The binder covers a surface built mostly of beta strands on a pathogenicity island protein from Ureibacillus sinduriensis. Leucine, isoleucine and aromatic side chains lie there among glutamates and small polar residues. The binder is an antibody Fv, and the target sequence may be just one domain of its protein. All structures here are modeled and all binding outcomes are predictions drawn from those models, with nothing measured.

Target: MEALEHDEMARVNGLLIGITGLLYTCSVNRNSAVYIELINNEWVAWSETYESHKRNKYIKSKTIASGSTFEYVLSKLKRYLENIKKNAFALKR

Starting design: VH: EVQLVESGGGLVQPGGSLRLSCAASGFTLSSYFMHWVRQAPGKGLEWVASIYTYIGTISYADSVKGRFTISADTSKNTAYLQMNSLRAEDTAVYYCARGGEYDGRRGLEGLAFAYWGQGTLVTVSS VL: DIQMTQSPSSLSASVGDRVTITCRASQSILFALAWYQQKPGKAPKLLIYSASTLQSGVPSRFSGSRSGTDFTLTISSLQPEDFATYYCQQYLTEDSFTFGQGTKVEIK

Predicted structure:
Amino acid sequence: MEALEHDEMARVNGLLIGITGLLYTCSVNRNSAVYIELINNEWVAWSETYESHKRNKYIKSKTIASGSTFEYVLSKLKRYLENIKKNAFALKR
Amino acid sequence: EVQLVESGGGLVQPGGSLRLSCAASGFTLSSYFMHWVRQAPGKGLEWVASIYTYIGTISYADSVKGRFTISADTSKNTAYLQMNSLRAEDTAVYYCARGGEYDGRRGLEGLAFAYWGQGTLVTVSS
Amino acid sequence: DIQMTQSPSSLSASVGDRVTITCRASQSILFALAWYQQKPGKAPKLLIYSASTLQSGVPSRFSGSRSGTDFTLTISSLQPEDFATYYCQQYLTEDSFTFGQGTKVEIK
């Protein structure tokens, strides 16, 4: 039951359900994605970027937030995504 | 050592039923996604069904929904594929596969098909 | 449903050749792409997951790369044991897994 509630909250906020109750994701741009994942009974939001720099190709990760509840971590991820959009829009000006 | 051994394949008439087993050793089945994949003679790979008993999720390919049932008996460390209403196009080698590691910040890696059994042949013919 | 279009369907190559196989997803699959090797009469074997990460025990001559929805498997110097059929596969969500149609690598 709790897993279905998290699935719905993720879906309403534009995240794909990677693994029901455990992992949610969406793309940020062509080369990066974000995740919310249940790891050792703690929710973790993190990002992953595929970098192709100096002929080397690798995936780089960064922690965005962690916490004991899904709702808290989701709110932090949403704020993170909103800030990325604001910065990209400001730079266009 | 991770091992997966499929069994239960054989010759069956159209409309018939067959149950495949995938005996797992070297890991606890309930900690990983388990998949069934089939390959018709001379053809490519086709995903059939998946189960993850830790959270109780099950998924099926559209081609088998309503006819096939995936299950697991964690006390026997074995996954099953019950195949009903079999058709000629279900003729294939059936493989079971185990998902990737899921022990932290791995993203979608747990869904990849990391280890495979040897396969069991199912022939649906009159 | 996410379609995986793999090319070429087959190729002929010699030992020592550089071989490139491509796979295109019909929509974004993030980094959720795997490459498998299958030899005649054998089960598939995972070579690469997450588009570019080598599975443990896989020789370093195998590499994977990604550009948007285009994915590439490269064998830098083909060995006799590399003659096989190769499949790409997307695993973006737990309820759908799609394979490319395969690429047969044959002796020239």

Binder residues carry H: for the heavy chain or L: for the light chain, and target residues have no prefix. Numbering is sequential along each chain. Each round mutates the baseline, the best design so far.

## Round 1: H:Arg106

Mutating H:arginine 106 to glycine ranks far worse than the starting design. In CDR-H3, the third heavy-chain binding loop, the arginine only grazes Glu37 and Trp46, yet the variant has no reliable modeled placement. Such light contacts do not explain so large a loss.

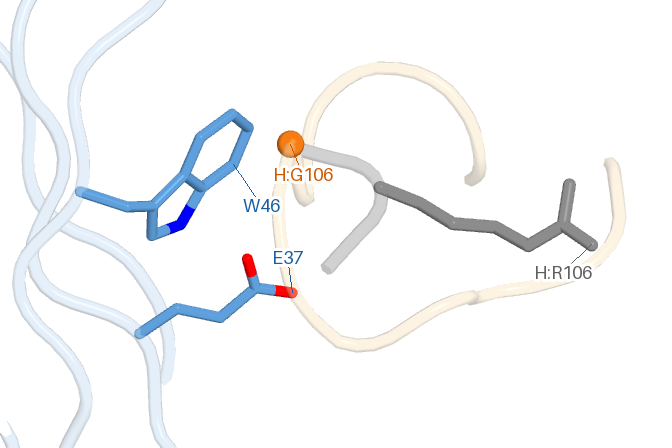
H:arginine 106 to glycine, overlaid on the earlier pose, with the old side chain gray, the new residue orange, and target Glu37 and Trp46 blue. Throughout, dashed lines are the polar contacts of just the one model drawn; the discussion ignores those that don't recur across predictions.

## Round 2: H:Tyr102

Changing H:tyrosine 102 to glycine ranks better and becomes the baseline. The tyrosine in CDR-H3 rests against Leu22, while glycine makes no lasting contact, and H:Ile55 also loses its contact with Thr20. The gain is not visible in the contacts, though removing the ring may let the loop settle more comfortably.

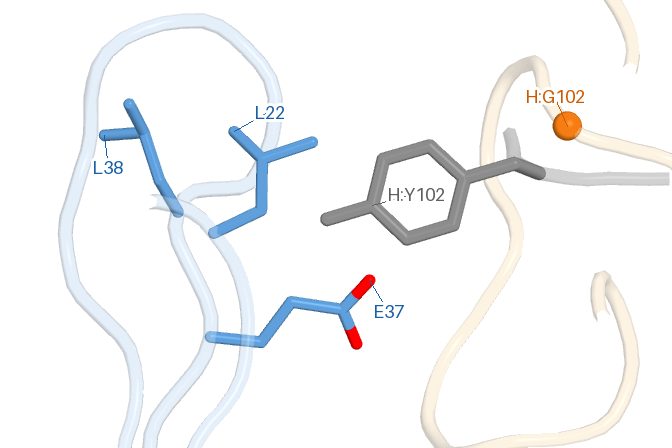
H:tyrosine 102 to glycine, with target Leu22, Glu37 and Leu38.

## Round 3: H:Gly107

The mutation of H:glycine 107 to proline is computed to be strongly unfavorable. The glycine's backbone hydrogen-bonds to Glu37, and with proline the complex cannot be placed with confidence. Proline lacks a backbone NH and restricts how a loop bends, either of which could matter here.

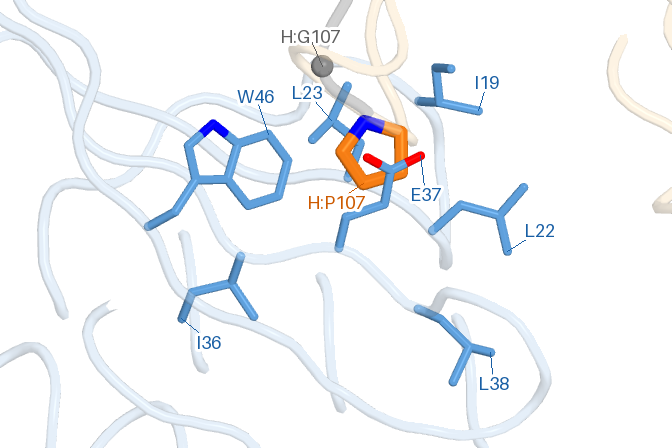
H:glycine 107 to proline, overlaid on the earlier pose near target Leu23, Glu37 and Trp46.

## Round 4: H:Leu111

Taking H:leucine 111 to asparagine ranks far worse. This CDR-H3 leucine packs against Ile19, while the variant finds no dependable pose. Asparagine is similar in size but polar, so it is probably a poor partner for a hydrocarbon side chain that offers no hydrogen bonds.

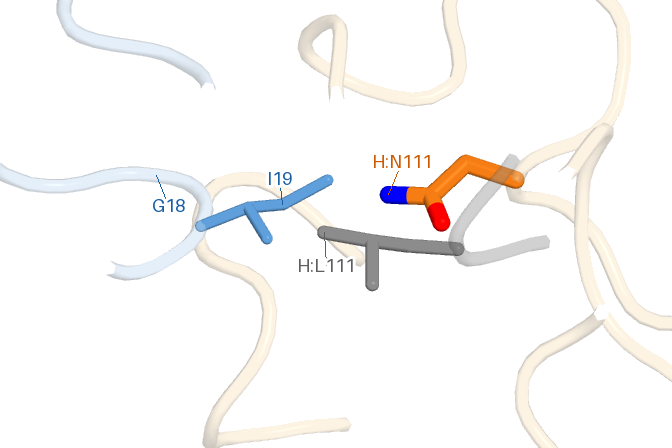
H:leucine 111 to asparagine, overlaid on the earlier pose beside target Gly18 and Ile19.

## Round 5: H:Arg106 and H:Gly107

Together, H:arginine 106 to tyrosine and H:glycine 107 to valine rank far worse. In the baseline, the arginine brushes Glu37 and the glycine's backbone bonds to it, but the variant's placement is uncertain. A branched valine may hinder a backbone shape that glycine allows, although the tyrosine could also be responsible.

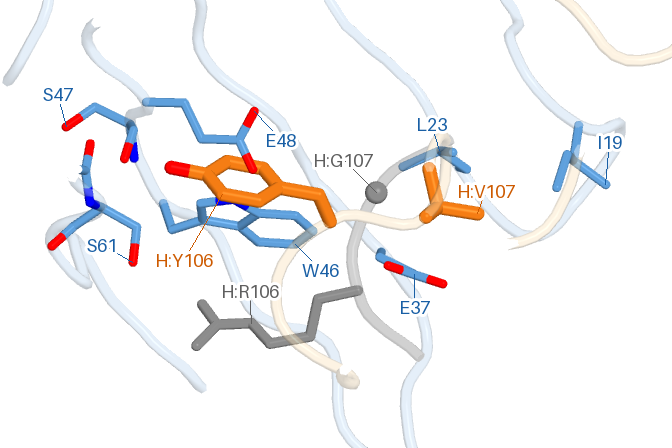
H:arginine 106 to tyrosine and H:glycine 107 to valine, overlaid on the earlier pose near target Glu37, Trp46 and Glu48.

## Round 6: H:Gly110 and H:Ala112

The pairing of H:glycine 110 to arginine with H:alanine 112 to valine is computed to be favorable, and both carry forward. Neither original CDR-H3 residue holds a steady contact. The new arginine lies against Ile19 and forms a salt bridge with Glu37, while the valine stays off the target. Elsewhere, H:Tyr54 gains contact with Leu22.

Arginine seems well suited to this spot, with a hydrocarbon stem for the isoleucine and a positive tip for the glutamate. Still, this round cannot separate its effect from the valine's.

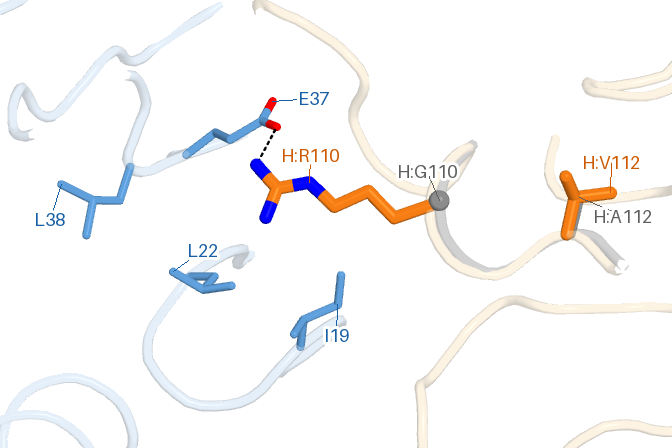
H:glycine 110 to arginine and H:alanine 112 to valine, with target Ile19, Leu22, Glu37 and Leu38.

## Round 7: L:Asp95

Switching L:aspartate 95 to asparagine ranks about the same, so the baseline stands. Neither side chain at this CDR-L3 position steadily touches the target, which may be why removing the charge matters little.

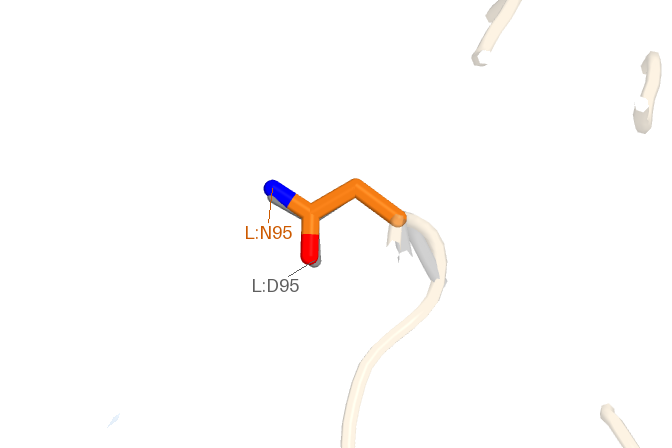
L:aspartate 95 to asparagine, with no target residue close enough to draw.

## Round 8: H:Glu109

Mutating H:glutamate 109 to lysine is computed to be roughly neutral and is not kept. The position lies within CDR-H3 but has no persistent target contact before or after. Even a charge reversal appears tolerable when the side chain has no partner.

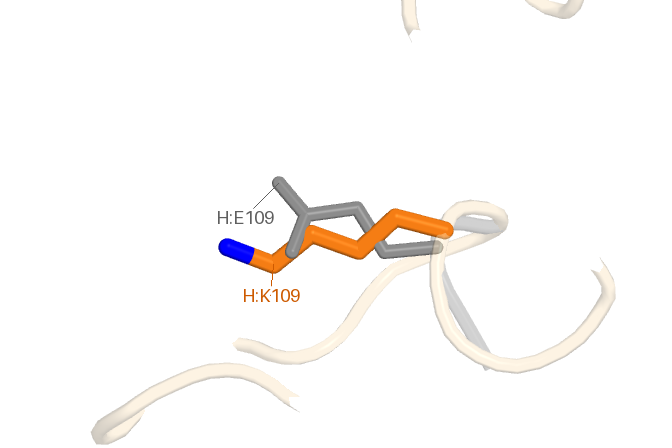
H:glutamate 109 to lysine, with no target residue within drawing range.

## Round 9: H:Asp103 and H:Arg106

Combining H:aspartate 103 to glycine with H:arginine 106 to glycine leaves the ranking about level, and neither is adopted. H:Gly103 grazes Ile39, where the aspartate has no steady contact. H:Gly106 keeps a faint contact with Glu37 but loses the one with Trp46.

The same arginine mutation is very costly in round 1. Its effect evidently depends on context, whether the accompanying glycine or the loop changes adopted since.

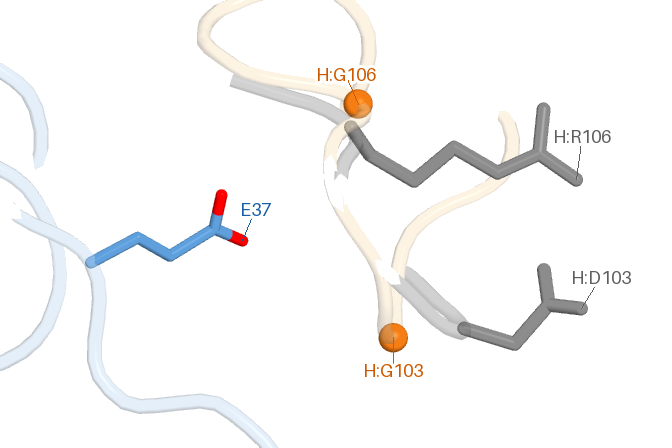
H:aspartate 103 to glycine and H:arginine 106 to glycine, with target Glu37.

## Round 10: H:Ile55

Changing H:isoleucine 55 to tyrosine ranks about even with the baseline, which stays. In CDR-H2, the isoleucine touches Leu22, and the larger tyrosine also reaches Ala3, Thr20 and Gly21. Its neighbor H:Tyr54 loses Leu22, however, so the ring may simply trade one patch of packing for another.

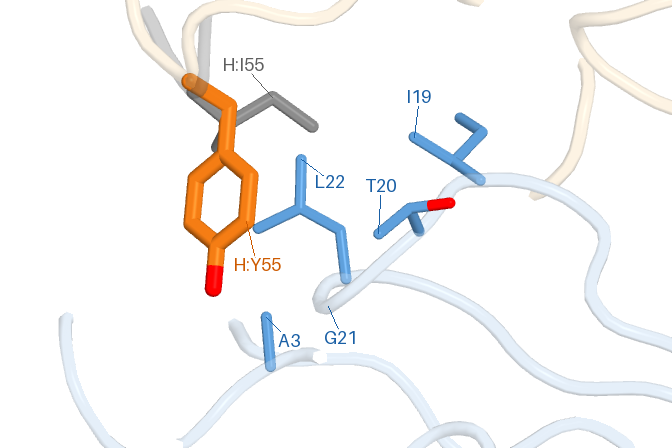
H:isoleucine 55 to tyrosine, with target Ala3, Thr20, Gly21 and Leu22.

## Round 11: L:Leu30 and L:Glu94

The mutations L:leucine 30 to serine and L:glutamate 94 to isoleucine together rank far worse. In CDR-L1, leucine sits against Thr25, Ser27 and Ala33, which the smaller serine only skims. In CDR-L3, isoleucine keeps the backbone bond to Gly18 and the packing on Ile19 but loses the glutamate's hydrogen bonds to Thr20.

H:Tyr54 and H:Arg105 lose contacts too. Thinner packing and missing hydrogen bonds are both plausible causes.

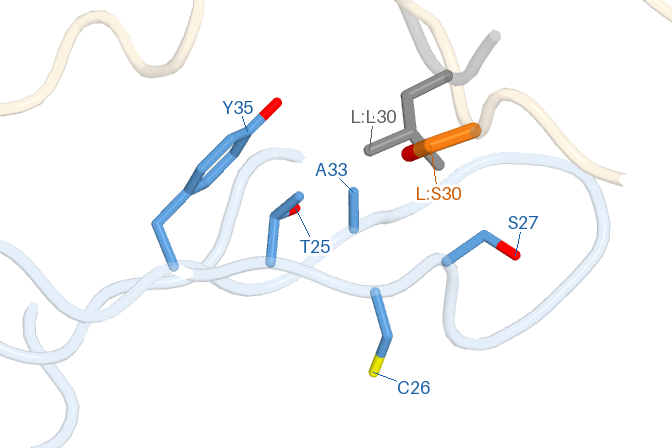
L:leucine 30 to serine, with target Thr25, Cys26, Ser27 and Ala33.

## Round 12: H:Arg105 and H:Gly107

Pairing H:arginine 105 to lysine with H:glycine 107 to tyrosine is computed to be highly unfavorable. Lysine retains the arginine's contacts with Trp46 and Thr63 but loses Ile39 and Ser61. Tyrosine packs against Leu23, Glu37 and Ile39, while the backbone bond to Glu37 disappears.

Rounds 3, 5 and 12 all suggest that the loop needs this glycine, though only the proline tests it alone.

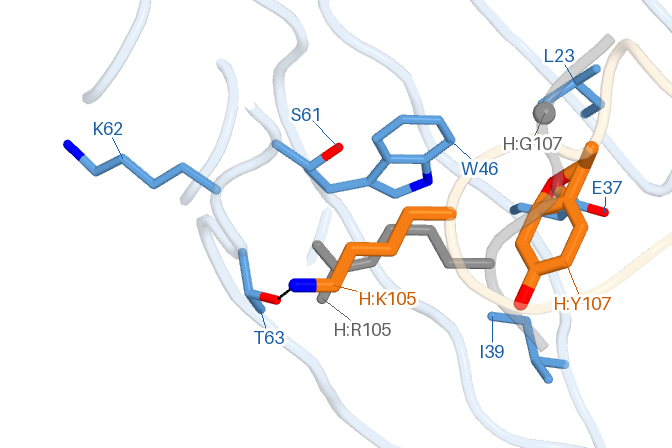
H:arginine 105 to lysine and H:glycine 107 to tyrosine, with target Leu23, Glu37, Ile39, Trp46 and Thr63.

## Round 13: H:Leu108 and L:Asp95

With H:leucine 108 to glycine and L:aspartate 95 to asparagine, the design ranks better, and both join the baseline. The leucine's packing on Leu23 and Tyr35 shrinks to a light touch on Leu23, and contacts shift along CDR-H3. H:Arg106 now rests on Ile59, the backbone of H:Gly107 bonds to Glu48, and H:Arg110 bonds to the backbone of Leu38. H:Arg105 gives up Ile39, Trp46 and Ser61.

The asparagine still has no steady contact and is neutral alone in round 7. That points to the glycine, whose flexibility may permit the new arrangement.

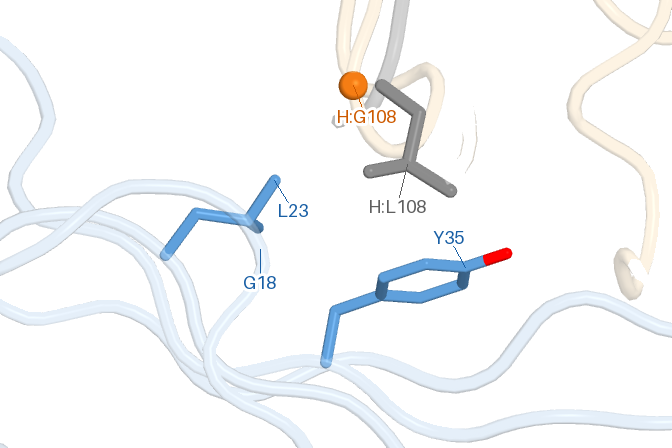
H:leucine 108 to glycine, with target Gly18, Leu23 and Tyr35.

## Round 14: L:Phe31 and L:Thr93

Mutating L:phenylalanine 31 to tyrosine along with L:threonine 93 to arginine ranks far worse. The tyrosine hydrogen-bonds to the backbones of Asn31 and Tyr50 and still packs on Tyr50 and Ile59, but loses the phenylalanine's packing on Asn31, Ser32 and Glu48. The arginine keeps the contact with Leu16 and adds a bond to the backbone of Ile17.

Meanwhile, H:Tyr52 and H:Tyr54 lose Leu22, and H:Arg106 loses Ile59. The added hydrogen bonds may come at the expense of the overall fit, with either mutation possibly to blame.

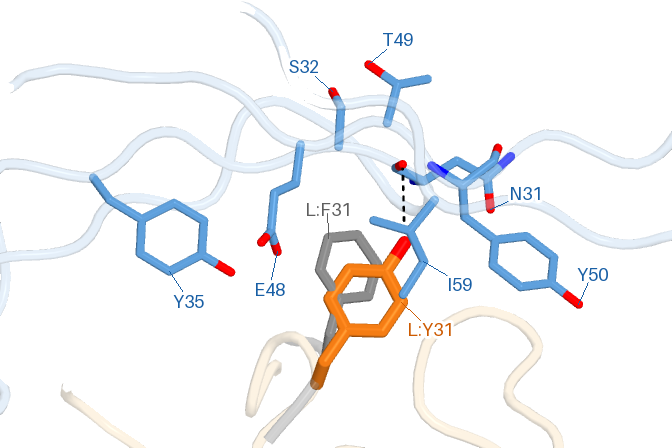
L:phenylalanine 31 to tyrosine, with target Asn31, Ser32, Glu48, Tyr50 and Ile59.

## Round 15: H:Tyr52 and L:Glu94

The combination of H:tyrosine 52 to lysine and L:glutamate 94 to aspartate is computed to be strongly unfavorable. Lysine loses the CDR-H2 ring's contact with Leu22, and H:Tyr54 leaves that residue too. Aspartate still bonds to Gly18 and Thr20, while H:Arg106 loses Ile59 and H:Gly107 switches from Glu48 back to Glu37.

Uncovering the hydrophobic Leu22 may be costly, as may accommodating the shorter acid. The two effects cannot be separated here.

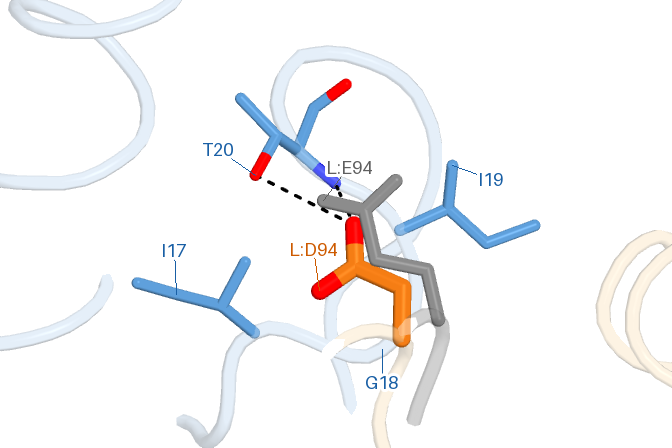
L:glutamate 94 to aspartate, with target Ile17, Gly18, Ile19 and Thr20.

## Round 16: L:Glu94

On its own, L:glutamate 94 to leucine ranks far worse. The backbone bond to Gly18 survives, but the packing on Ile19 and Thr20 and the bond to the Thr20 backbone are gone. CDR-H3 also loses its links to Glu48 and Ile59. Leucine's side chain cannot accept a hydrogen bond, which suggests that this stretch of target backbone needs a polar partner.

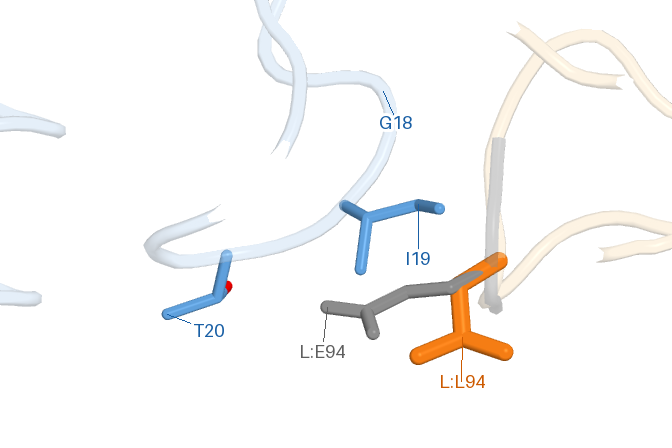
L:glutamate 94 to leucine, with target Gly18, Ile19 and Thr20.

## Round 17: H:Arg110

Changing H:arginine 110 to phenylalanine is computed to be very unfavorable. The arginine engages Ile19, Glu37 and the backbone of Leu38, whereas the variant yields no trustworthy pose. A phenyl ring offers neither charge nor hydrogen bonds, so hydrophobic bulk alone appears insufficient.

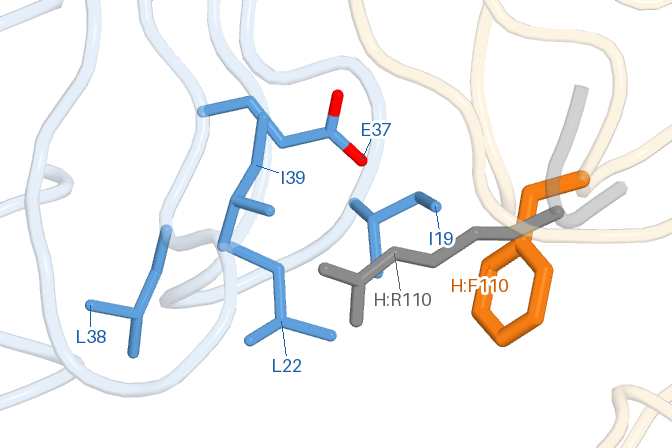
H:arginine 110 to phenylalanine, overlaid on the earlier pose near target Ile19, Glu37 and Leu38.

## Round 18: H:Leu111 and L:Phe31

Together, H:leucine 111 to arginine and L:phenylalanine 31 to leucine rank far worse. The arginine still touches Ile19 but brings a charge to a hydrophobic contact. The leucine keeps only Ile59 from the phenylalanine's broad footprint. CDR-H3 also loses its bonds to Glu48 and Leu38, and H:Asp103 comes near the like-charged Glu37. Either mutation could drive the loss.

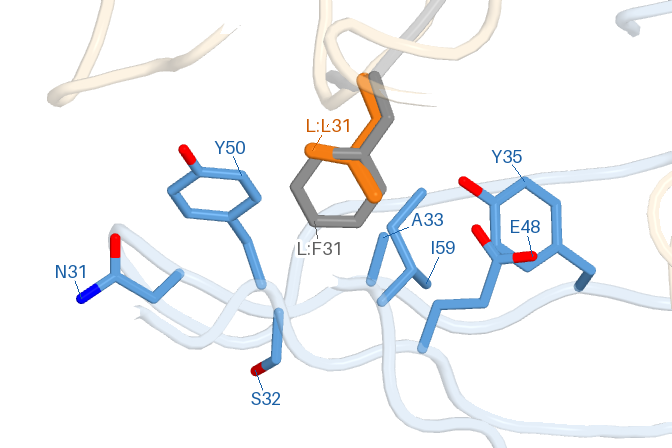
L:phenylalanine 31 to leucine, with target Asn31, Ser32, Glu48, Tyr50 and Ile59.

## What the predictions favor

The best design is the baseline from round 13, which ranks far better than the start and has a confidently predicted interface. It carries H:Gly102, H:Gly108, H:Arg110, H:Val112 and L:Asn95.

Final design: VH: EVQLVESGGGLVQPGGSLRLSCAASGFTLSSYFMHWVRQAPGKGLEWVASIYTYIGTISYADSVKGRFTISADTSKNTAYLQMNSLRAEDTAVYYCARGGEGDGRRGGERLVFAYWGQGTLVTVSS VL: DIQMTQSPSSLSASVGDRVTITCRASQSILFALAWYQQKPGKAPKLLIYSASTLQSGVPSRFSGSRSGTDFTLTISSLQPEDFATYYCQQYLTENSFTFGQGTKVEIK

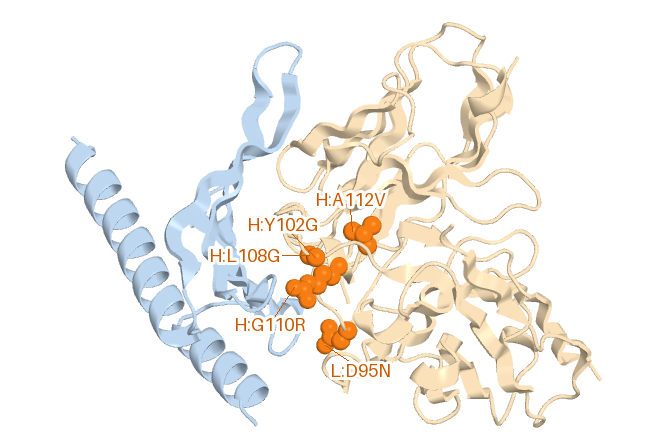
The final complex, with the target pale blue, the binder pale orange, and side chains that differ from the start as orange spheres.

The predictions favor hydrophobic cover for Ile19 and Leu22. H:Phe33 and H:Leu111 supply it for the first, and H:Tyr52, H:Tyr54 and H:Ile55 for the second. Beside that patch, they favor long charged side chains with specific partners: H:Arg110 for Glu37 and the Leu38 backbone, and L:Glu94 for the Thr20 backbone. L:Leu30 and L:Phe31 extend the nonpolar packing toward Ala33 and Tyr50, with the framework residue L:Arg66 adding hydrogen bonds nearby.

In CDR-H3, the models prefer glycine at H:102, H:107 and probably H:108, even where a larger residue would touch more of the target. They argue against replacing H:Gly107, putting a polar residue at H:111, or putting a hydrophobic one at H:110 or L:94. Predicted binding is best when a flexible loop brings its charged and backbone groups to their partners while the surrounding packing stays intact.